# Reading a nanobody interface on a cupin domain

The starting design is a 122-residue nanobody modelled against a cupin type-2 domain-containing protein from Actinomycetota. It lays its third binding loop, CDR3, across the target, with CDR2 and a patch of framework alongside. All structures and binding outcomes here come from computation, and none has been measured.

Target sequence: MTDSGPWTVRNLREIDDAAAGHGFGEIQEARFASKELEATRTGLSLQRIKPDRSSAFAHRHREAEEIYVVLSGSGHAHLDGETIELRPLDALRVAPAVVRSFAAGPDGLELLALGAAHPGDAELIPPAG

Starting design: QVQLQESGGGSVQAGGSLKLSCAASGRSLSTYAVGWFRQAPGQDREFVATIFRNGGTNYADSVKGRFTISRDNAKNTGYLQMNSLKPEDTAVYYCAALTLSYFGTPELIAYWGQGTQVTVSS

Modelled complex:
């Protein structure tokens, strides 16, 4: 039998904000749930871009498709040079190779990010600006 | 894990220049993005510049046009050239090796150096 049971429940707001620890607390919050949920195949994070700020980094993947769901606020995504406006409950699918980053409107932008787990799959990229 | 040591800090008058170095050991720096951050007394640590594995760069607005980040993977060292220095650039400067976790959605992981003081007098 595995060490973990067949389910795990965690409240995402109770997971520590990793962005503050890396010097980006003025720009964003990032709460990474996969380890806390003992997930092995699915990634999940709760992310927030603070009012009128933009992501410090963009990224892309080799394999993983990601889906983002807007929980609150407003802003836009930068996707390979295109800009897409975002509103609450918008769901955004991003193919692996697309370089993505986000910018928040005046109320901030809060997102869930979901993707398949792939070791060594992600690359840091300069943000669109 | 990667260990980082900054050097090249010091005192200069406004308008002067300094070049900071970030020597890595324990791991190759080539697998990381390299960042520079700074912290003035009583302030939070602030982003200055990043050079990515693909050679692309990103700069804070306050230093754009004055600072240049670079790296030399053969020497396992990152650099920050700081020109046209102003008193408000006074801070402890930290380099960081930056990478992403690979569990589902990416998580930023930073390995920090010890810091080097830069003081710019008017």
């Amino acid at each position: 039998m595995t060490d973990s049971g067949p389910w795990t429940v965690r409240n995402l707001r109770e997971i520590d904000d990793a962005a503050a620890g890396h010097g980006f607390g003025e720009i964003q919050e990032a709460r990474f749930a996969s380890k806390e949920l003992e997930a092995t195949r699915t990634g999940l994070s709760l992310q927030r871009i603070k009012p009128d700020r933009s992501s410090a980094f963009a990224h892309r993947h080799r394999e993983a498709e990601e889906i983002y769901v807007v929980l609150s606020g407003s802003g836009h995504a930068h996707l390979d040079g295109e800009t897409i406006e975002l509103r609450p409950l918008d769901a955004l699918r991003v193919a692996p190779a697309v370089v993505r980053s986000f910018a928040a409107g005046p109320d901030g932008l809060e997102l869930l990010a979901l993707g398949a787990a792939h070791p060594g799959d992600a690359e840091l990229i300069p943000p669109a600006g | 894990q990667v260990q980082l040591q900054e050097s090249g800090g010091g005192s200069v008058q406004a308008g002067g220049s300094l070049k900071l170095s970030c020597a890595a050991s324990g791991r190759s720096l080539s697998t990381y993005a390299v960042g520079w951050f700074r912290q003035a007394p009583g302030q939070d640590r602030e982003f200055v510049a990043t050079i990515f594995r693909n050679g692309g760069t990103n700069y804070a607005d306050s230093v754009k046009g004055r600072f240049t980040i670079s790296r030399d993977n053969a020497k396992n060292t990152g650099y920050l050239q700081m020109n046209s220095l102003k008193p408000e650039d006074t801070a402890v400067y930290y380099c960081a090796a930056l990478t992403l976790s690979y569990f589902g959605t990416p998580e930023l992981i930073a390995y920090w150096g010890q810091g080097t003081q830069v003081t710019v007098s008017s």

Numbering is sequential along each chain and follows no antibody scheme. In the binder's CDR3, Leu100 lies along target residues 122 to 124, Pro106 meets target His59 and His61, and Leu108 nestles among target His22, Phe24, Phe57 and Leu124. Each mutant is built on the running best, initially this design, and compared with it.

## Around the target's phenylalanines

The first mutant changes glutamate 107 to tryptophan in CDR3. Of the two, the running best and this mutant, the better predicted binder is the running best. The glutamate rests against target Phe32. An aromatic partner for that ring might seem attractive, but the tryptophan cannot be placed reliably, so the contacts do not explain the loss.

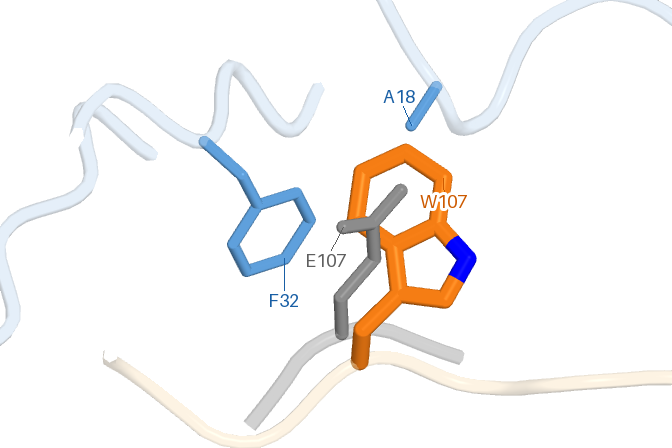
Glutamate 107 to tryptophan, with the old side chain in gray, the new one in orange, and target Ala18 and Phe32 in blue. Each close-up shows one of several predicted models, with close polar atoms joined by dashes; the text counts only contacts that most of the models share.

Changing leucine 98 to isoleucine and threonine 99 to arginine, both in CDR3, gives a binder predicted to be about equivalent to the running best. Ile98 keeps the contact with target Phe57 and adds Phe24, while either residue at binder position 99 only grazes target Leu124. Elsewhere, binder Ile109 gains a contact with target His22, but binder Leu108 loses its backbone hydrogen bond to that histidine. Gains and losses may cancel, and neither swap is kept.

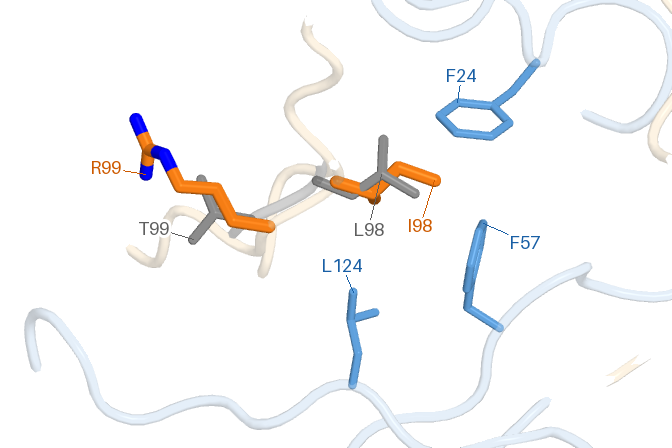
Leucine 98 to isoleucine and threonine 99 to arginine, with target Phe24, Phe57 and Leu124.

If you change threonine 50 to isoleucine in CDR2, predicted binding goes up. The threonine leans on target Phe57, whereas the isoleucine merely brushes target Ala56. The gains appear nearby: binder Phe47 touches target Ala56 and forms a hydrogen bond between its backbone and that of target Gly23, and binder Asn58 bonds to the backbone of target Ala56. The swap probably helps its neighbours settle, and Ile50 enters the running best.

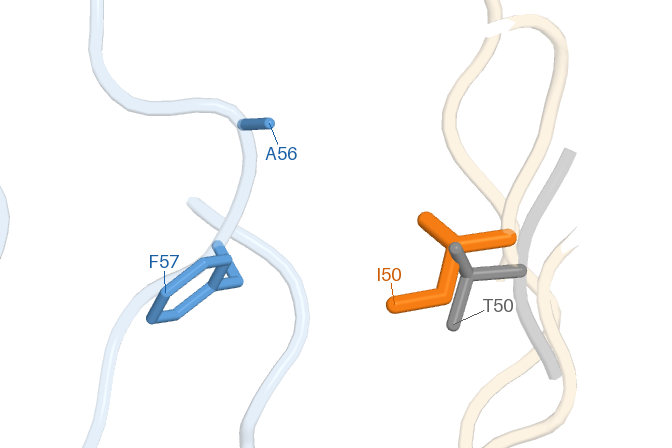
Threonine 50 to isoleucine, beside target Ala56 and Phe57.

## The middle of CDR3

Swapped into the running best together, leucine 100 to aspartate and glycine 104 to histidine impair predicted binding. Asp100 touches target Gly120 in place of Ala122, Glu123 and Leu124. His104 makes a hydrogen bond to target Glu66, but binder Thr105 comes away from target Leu44, Ala113 and Leu114. The new bond seems a poor exchange for the lost packing, although the blame cannot be assigned to either swap alone.

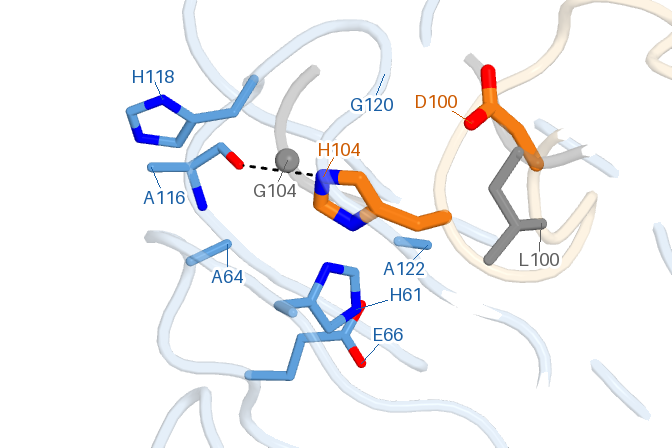
Leucine 100 to aspartate and glycine 104 to histidine, with the old binder overlaid on the new pose near target Glu66, Gly120 and Ala122.

The next mutant changes phenylalanine 103 to histidine, and neither it nor the running best is clearly the better predicted binder. The phenylalanine hardly reaches target Gly43, while the histidine gains a backbone hydrogen bond with target Ser34. Binder Gly104 also pairs its backbone with that of target Gly115. Extra bonds need not bring a net gain, perhaps because polar groups must give up water to make them. Phe103 stays.

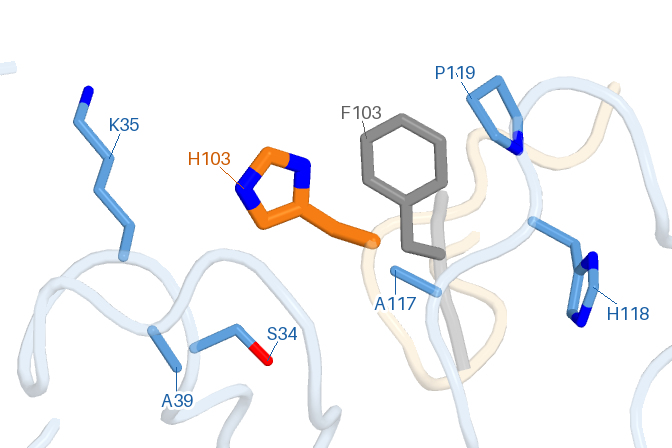
Phenylalanine 103 to histidine, among target residues including Ser34, Ala117 and His118.

The leucine 100 to lysine mutant behaves in the model as a severely compromised binder. Lysine still reaches target Ala122 and Leu124, and trades target Glu123 for His59. Binder Phe47 loses target Ala56, and binder Leu108 loses its backbone bond to target His22. Lysine's carbon chain can imitate some of leucine's packing, so the large penalty may come from bringing a charge into a sheltered spot.

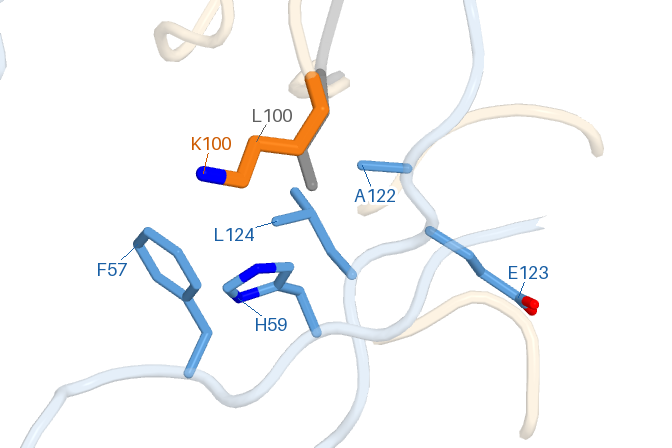
Leucine 100 to lysine, with target His59, Ala122, Glu123 and Leu124.

## CDR3 and the target's histidines

If you change leucine 108 to isoleucine, predicted binding stays about where it is. The isoleucine preserves the backbone bond to target His22 and the packing against target His22, Phe57 and Leu124, though it no longer meets Phe24. This hydrophobic site apparently tolerates a different shape of the same size. The running best keeps its leucine.

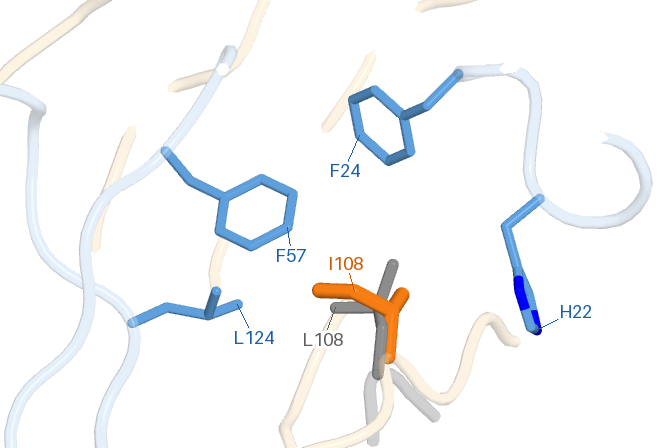
Leucine 108 to isoleucine, among target His22, Phe24, Phe57 and Leu124.

Introduced together, phenylalanine 103 to histidine and alanine 110 to glutamine boost predicted binding. His103 only skims target Ser34 and Ala117. Where the alanine scarcely reaches target His22, Gln110 lies against it and hydrogen-bonds to its backbone, although binder Trp112 loses its own contact there. Because the histidine swap alone makes little difference on this same background, the glutamine is the likely source of the gain, though the two could cooperate. Both are carried forward.

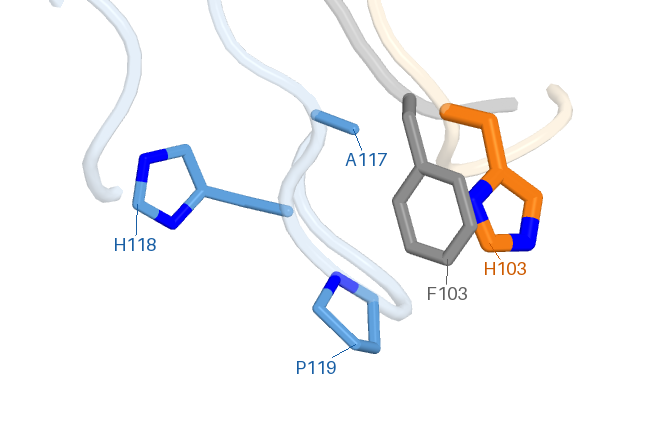
Phenylalanine 103 to histidine, near target Ala117, His118 and Pro119.

Between the proline 106 to leucine mutant and the running best, the prediction favors the running best. Proline fits against target His59 and His61, and leucine retains only His59. The flanking binder residues suffer too, with Thr105 losing target Ala113 and Glu107 losing target Phe32. Proline's ring restricts the backbone, so it may hold this stretch of loop in shape as well as supplying contacts.

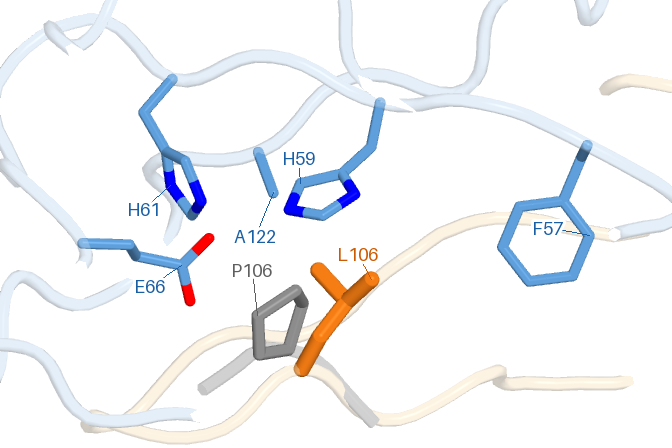
Proline 106 to leucine, with target His59, His61 and Ala122.

## Beside target Leu124

Changing leucine 98 to phenylalanine yields a weaker predicted binder. In the running best, the leucine has just a glancing contact with target Leu124, while the new ring presses against target Phe24. That looks like a gain, so the contacts alone do not account for the result. One possibility is that a broad, rigid ring fits awkwardly at the base of CDR3.

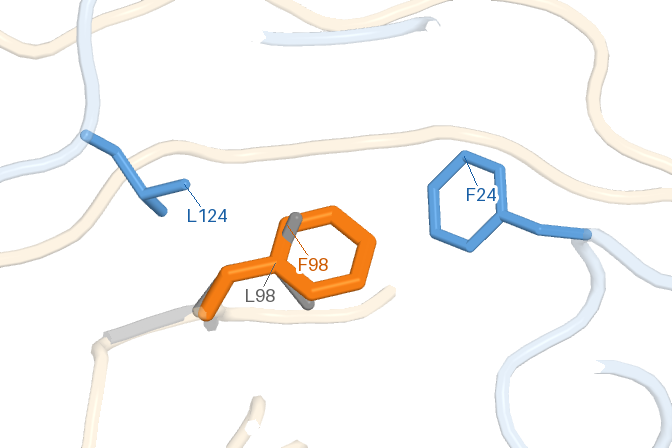
Leucine 98 to phenylalanine, with target Phe24 and Leu124.

If you change leucine 100 to valine, computed binding goes down. Valine holds on to target Ala122 and Leu124 but falls short of His59 and Glu123, which the leucine touches in the running best. Since this swap adds no charge, hydrophobicity alone appears insufficient. Taken with the aspartate and lysine mutants, it suggests that the site prefers both leucine's reach and its nonpolar tip.

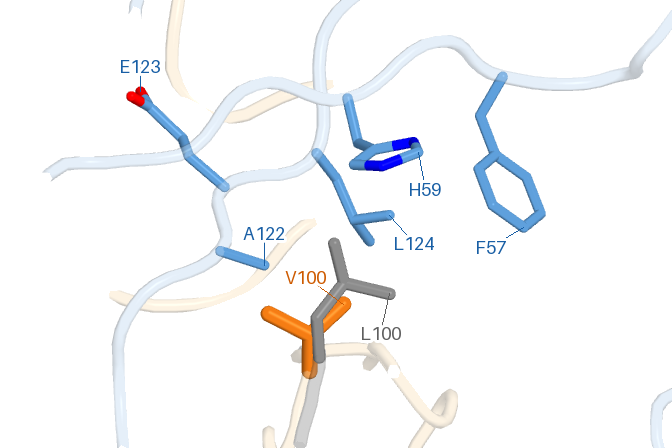
Leucine 100 to valine, with target His59, Ala122, Glu123 and Leu124.

## The target loop around His118

Placed in the running best, the tyrosine 102 to asparagine swap strengthens predicted binding. The tyrosine simply rests on target His118. Asn102 hydrogen-bonds to target His61 and Asp121, and its backbone pairs with that of target His118. Binder Thr105 also gains a bond to target Ser45. A small amide that can both donate and accept hydrogen bonds plausibly suits this polar patch and lets the backbones approach. Asn102 is kept.

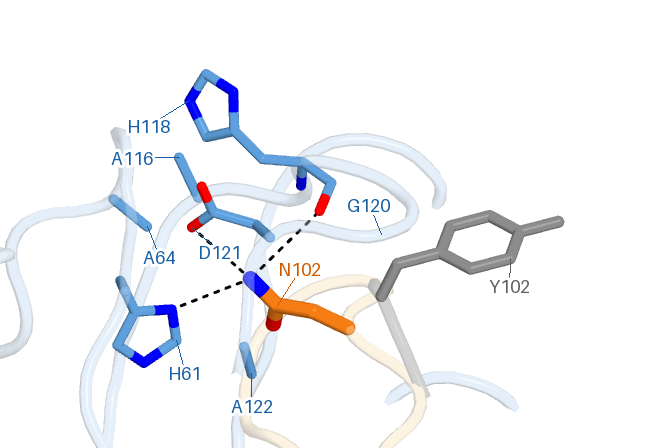
Tyrosine 102 to asparagine, with target His61, His118 and Asp121.

## Along CDR3 and across to CDR2

The next mutant combines leucine 108 to valine with glutamine 110 to lysine, and the running best is the better predicted binder of the two. Val108 keeps target Phe57 but gives up His22, Phe24 and Leu124. Lys110 moves from target His22 to Phe24. Both positions thus lose their packing and hydrogen bonds with target His22, a plausible cause of the decline, though the swaps' effects cannot be separated.

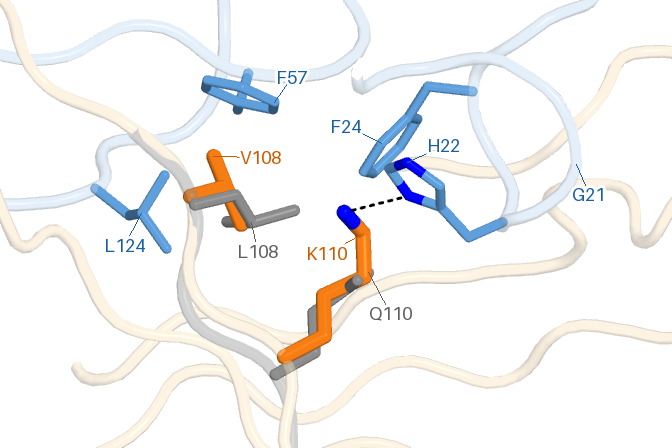
Leucine 108 to valine and glutamine 110 to lysine, with target His22, Phe24, Phe57 and Leu124.

The mutant pairing proline 106 to leucine with leucine 108 to tyrosine behaves as a poorer binder in the model. Tyr108 reaches target Ala18, Ala19 and Phe32 and hydrogen-bonds to target Gln28, but forfeits target Phe24, Leu124 and the backbone bond to His22. Leu106 again retains only target His59, and binder Asn102 loses its bond to target His61. The proline swap is already unfavorable alone, so the tyrosine's own effect remains uncertain.

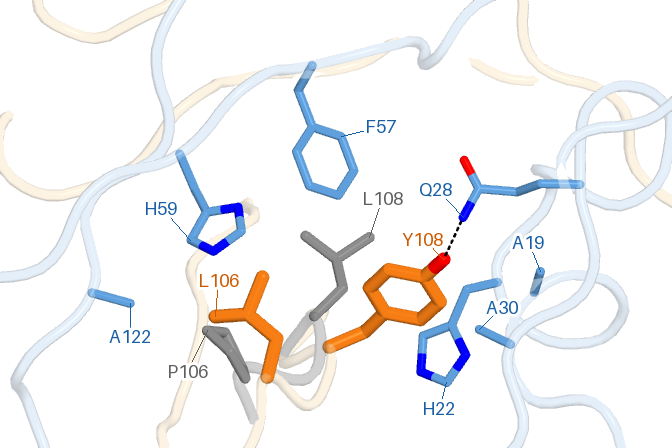
Proline 106 to leucine and leucine 108 to tyrosine, with target Ala19, His22, Gln28, Phe57 and His59.

If you change glycine 56 to leucine in CDR2 and glycine 104 to proline in CDR3, predicted binding falls steeply. Leu56 settles against target Pro126, which binder Asn54 no longer touches. Pro104 meets target Ser34, while binder Asn102 loses its bonds to target His61 and His118. Gly104 lies close to target residues 115 to 117, and a rigid proline may distort the loop there, but the leucine could also contribute.

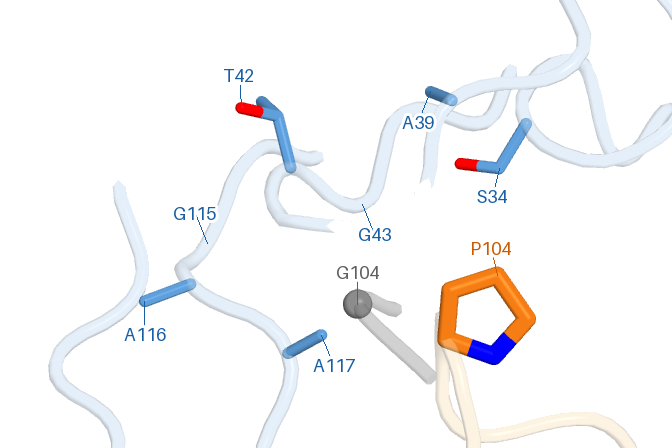
Glycine 104 to proline, with target Ser34, Gly43, Gly115, Ala116 and Ala117.

Swapping leucine 98 to methionine in the running best improves predicted binding. The leucine only brushes target Leu124, whereas methionine extends to target Phe24. Isoleucine and phenylalanine also reach that ring in mutants that bring no improvement, so the contact itself cannot be the whole explanation. Methionine's flexible, unbranched chain may make it with less strain, although the backgrounds differ. Met98 is kept.

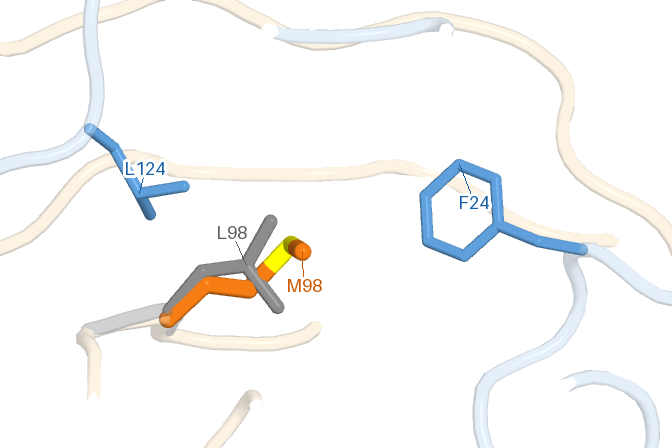
Leucine 98 to methionine, with target Phe24 and Leu124.

## The whole interface

The best design overall carries threonine 50 to isoleucine, leucine 98 to methionine, tyrosine 102 to asparagine, phenylalanine 103 to histidine and alanine 110 to glutamine. It is predicted to bind far better than the starting design, and its interface is modelled with confidence.

Final design: QVQLQESGGGSVQAGGSLKLSCAASGRSLSTYAVGWFRQAPGQDREFVAIIFRNGGTNYADSVKGRFTISRDNAKNTGYLQMNSLKPEDTAVYYCAAMTLSNHGTPELIQYWGQGTQVTVSS

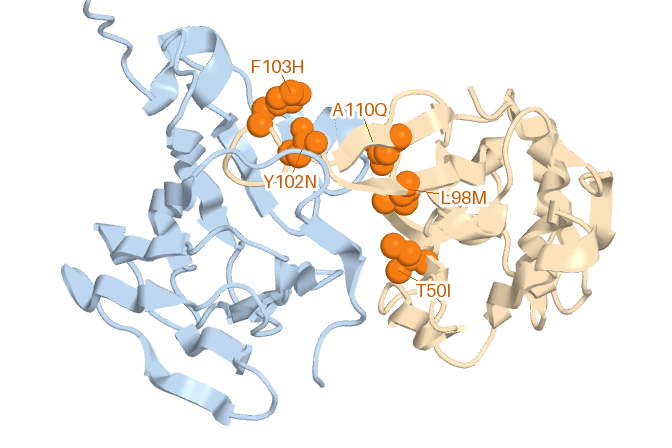
The final complex, with the target in pale blue, the binder in pale orange and the side chains that differ from the start as orange spheres.

The predictions favor a binder whose CDR3 brings closely fitted hydrophobic side chains to target Phe24, Phe57 and Leu124. That means leucine at binder position 100, leucine or isoleucine at 108, and methionine at 98. Binder Pro106 sits against target His59 and His61, with Thr105 and Glu107 packing on either side. Outside CDR3, binder Phe37, Phe47 and Phe52 extend the hydrophobic surface, and Ile50 appears to help indirectly.

Around that core, the predictions favor neutral amides at positions that can hydrogen-bond to the target's backbone: binder Gln110 at target His22, and binder Asn102 at target His118. The asparagine's bonds to target His61 and Asp121 are absent from the final model, so they deserve less weight. Binder position 103 accepts either phenylalanine or histidine.

In the binder, the predictions argue against a charged or shorter side chain at 100, phenylalanine at 98, tryptophan at 107 and leucine in place of Pro106. They also lean toward keeping Gly56 and Gly104 and avoiding valine at 108 with lysine at 110, although that evidence comes only from paired swaps.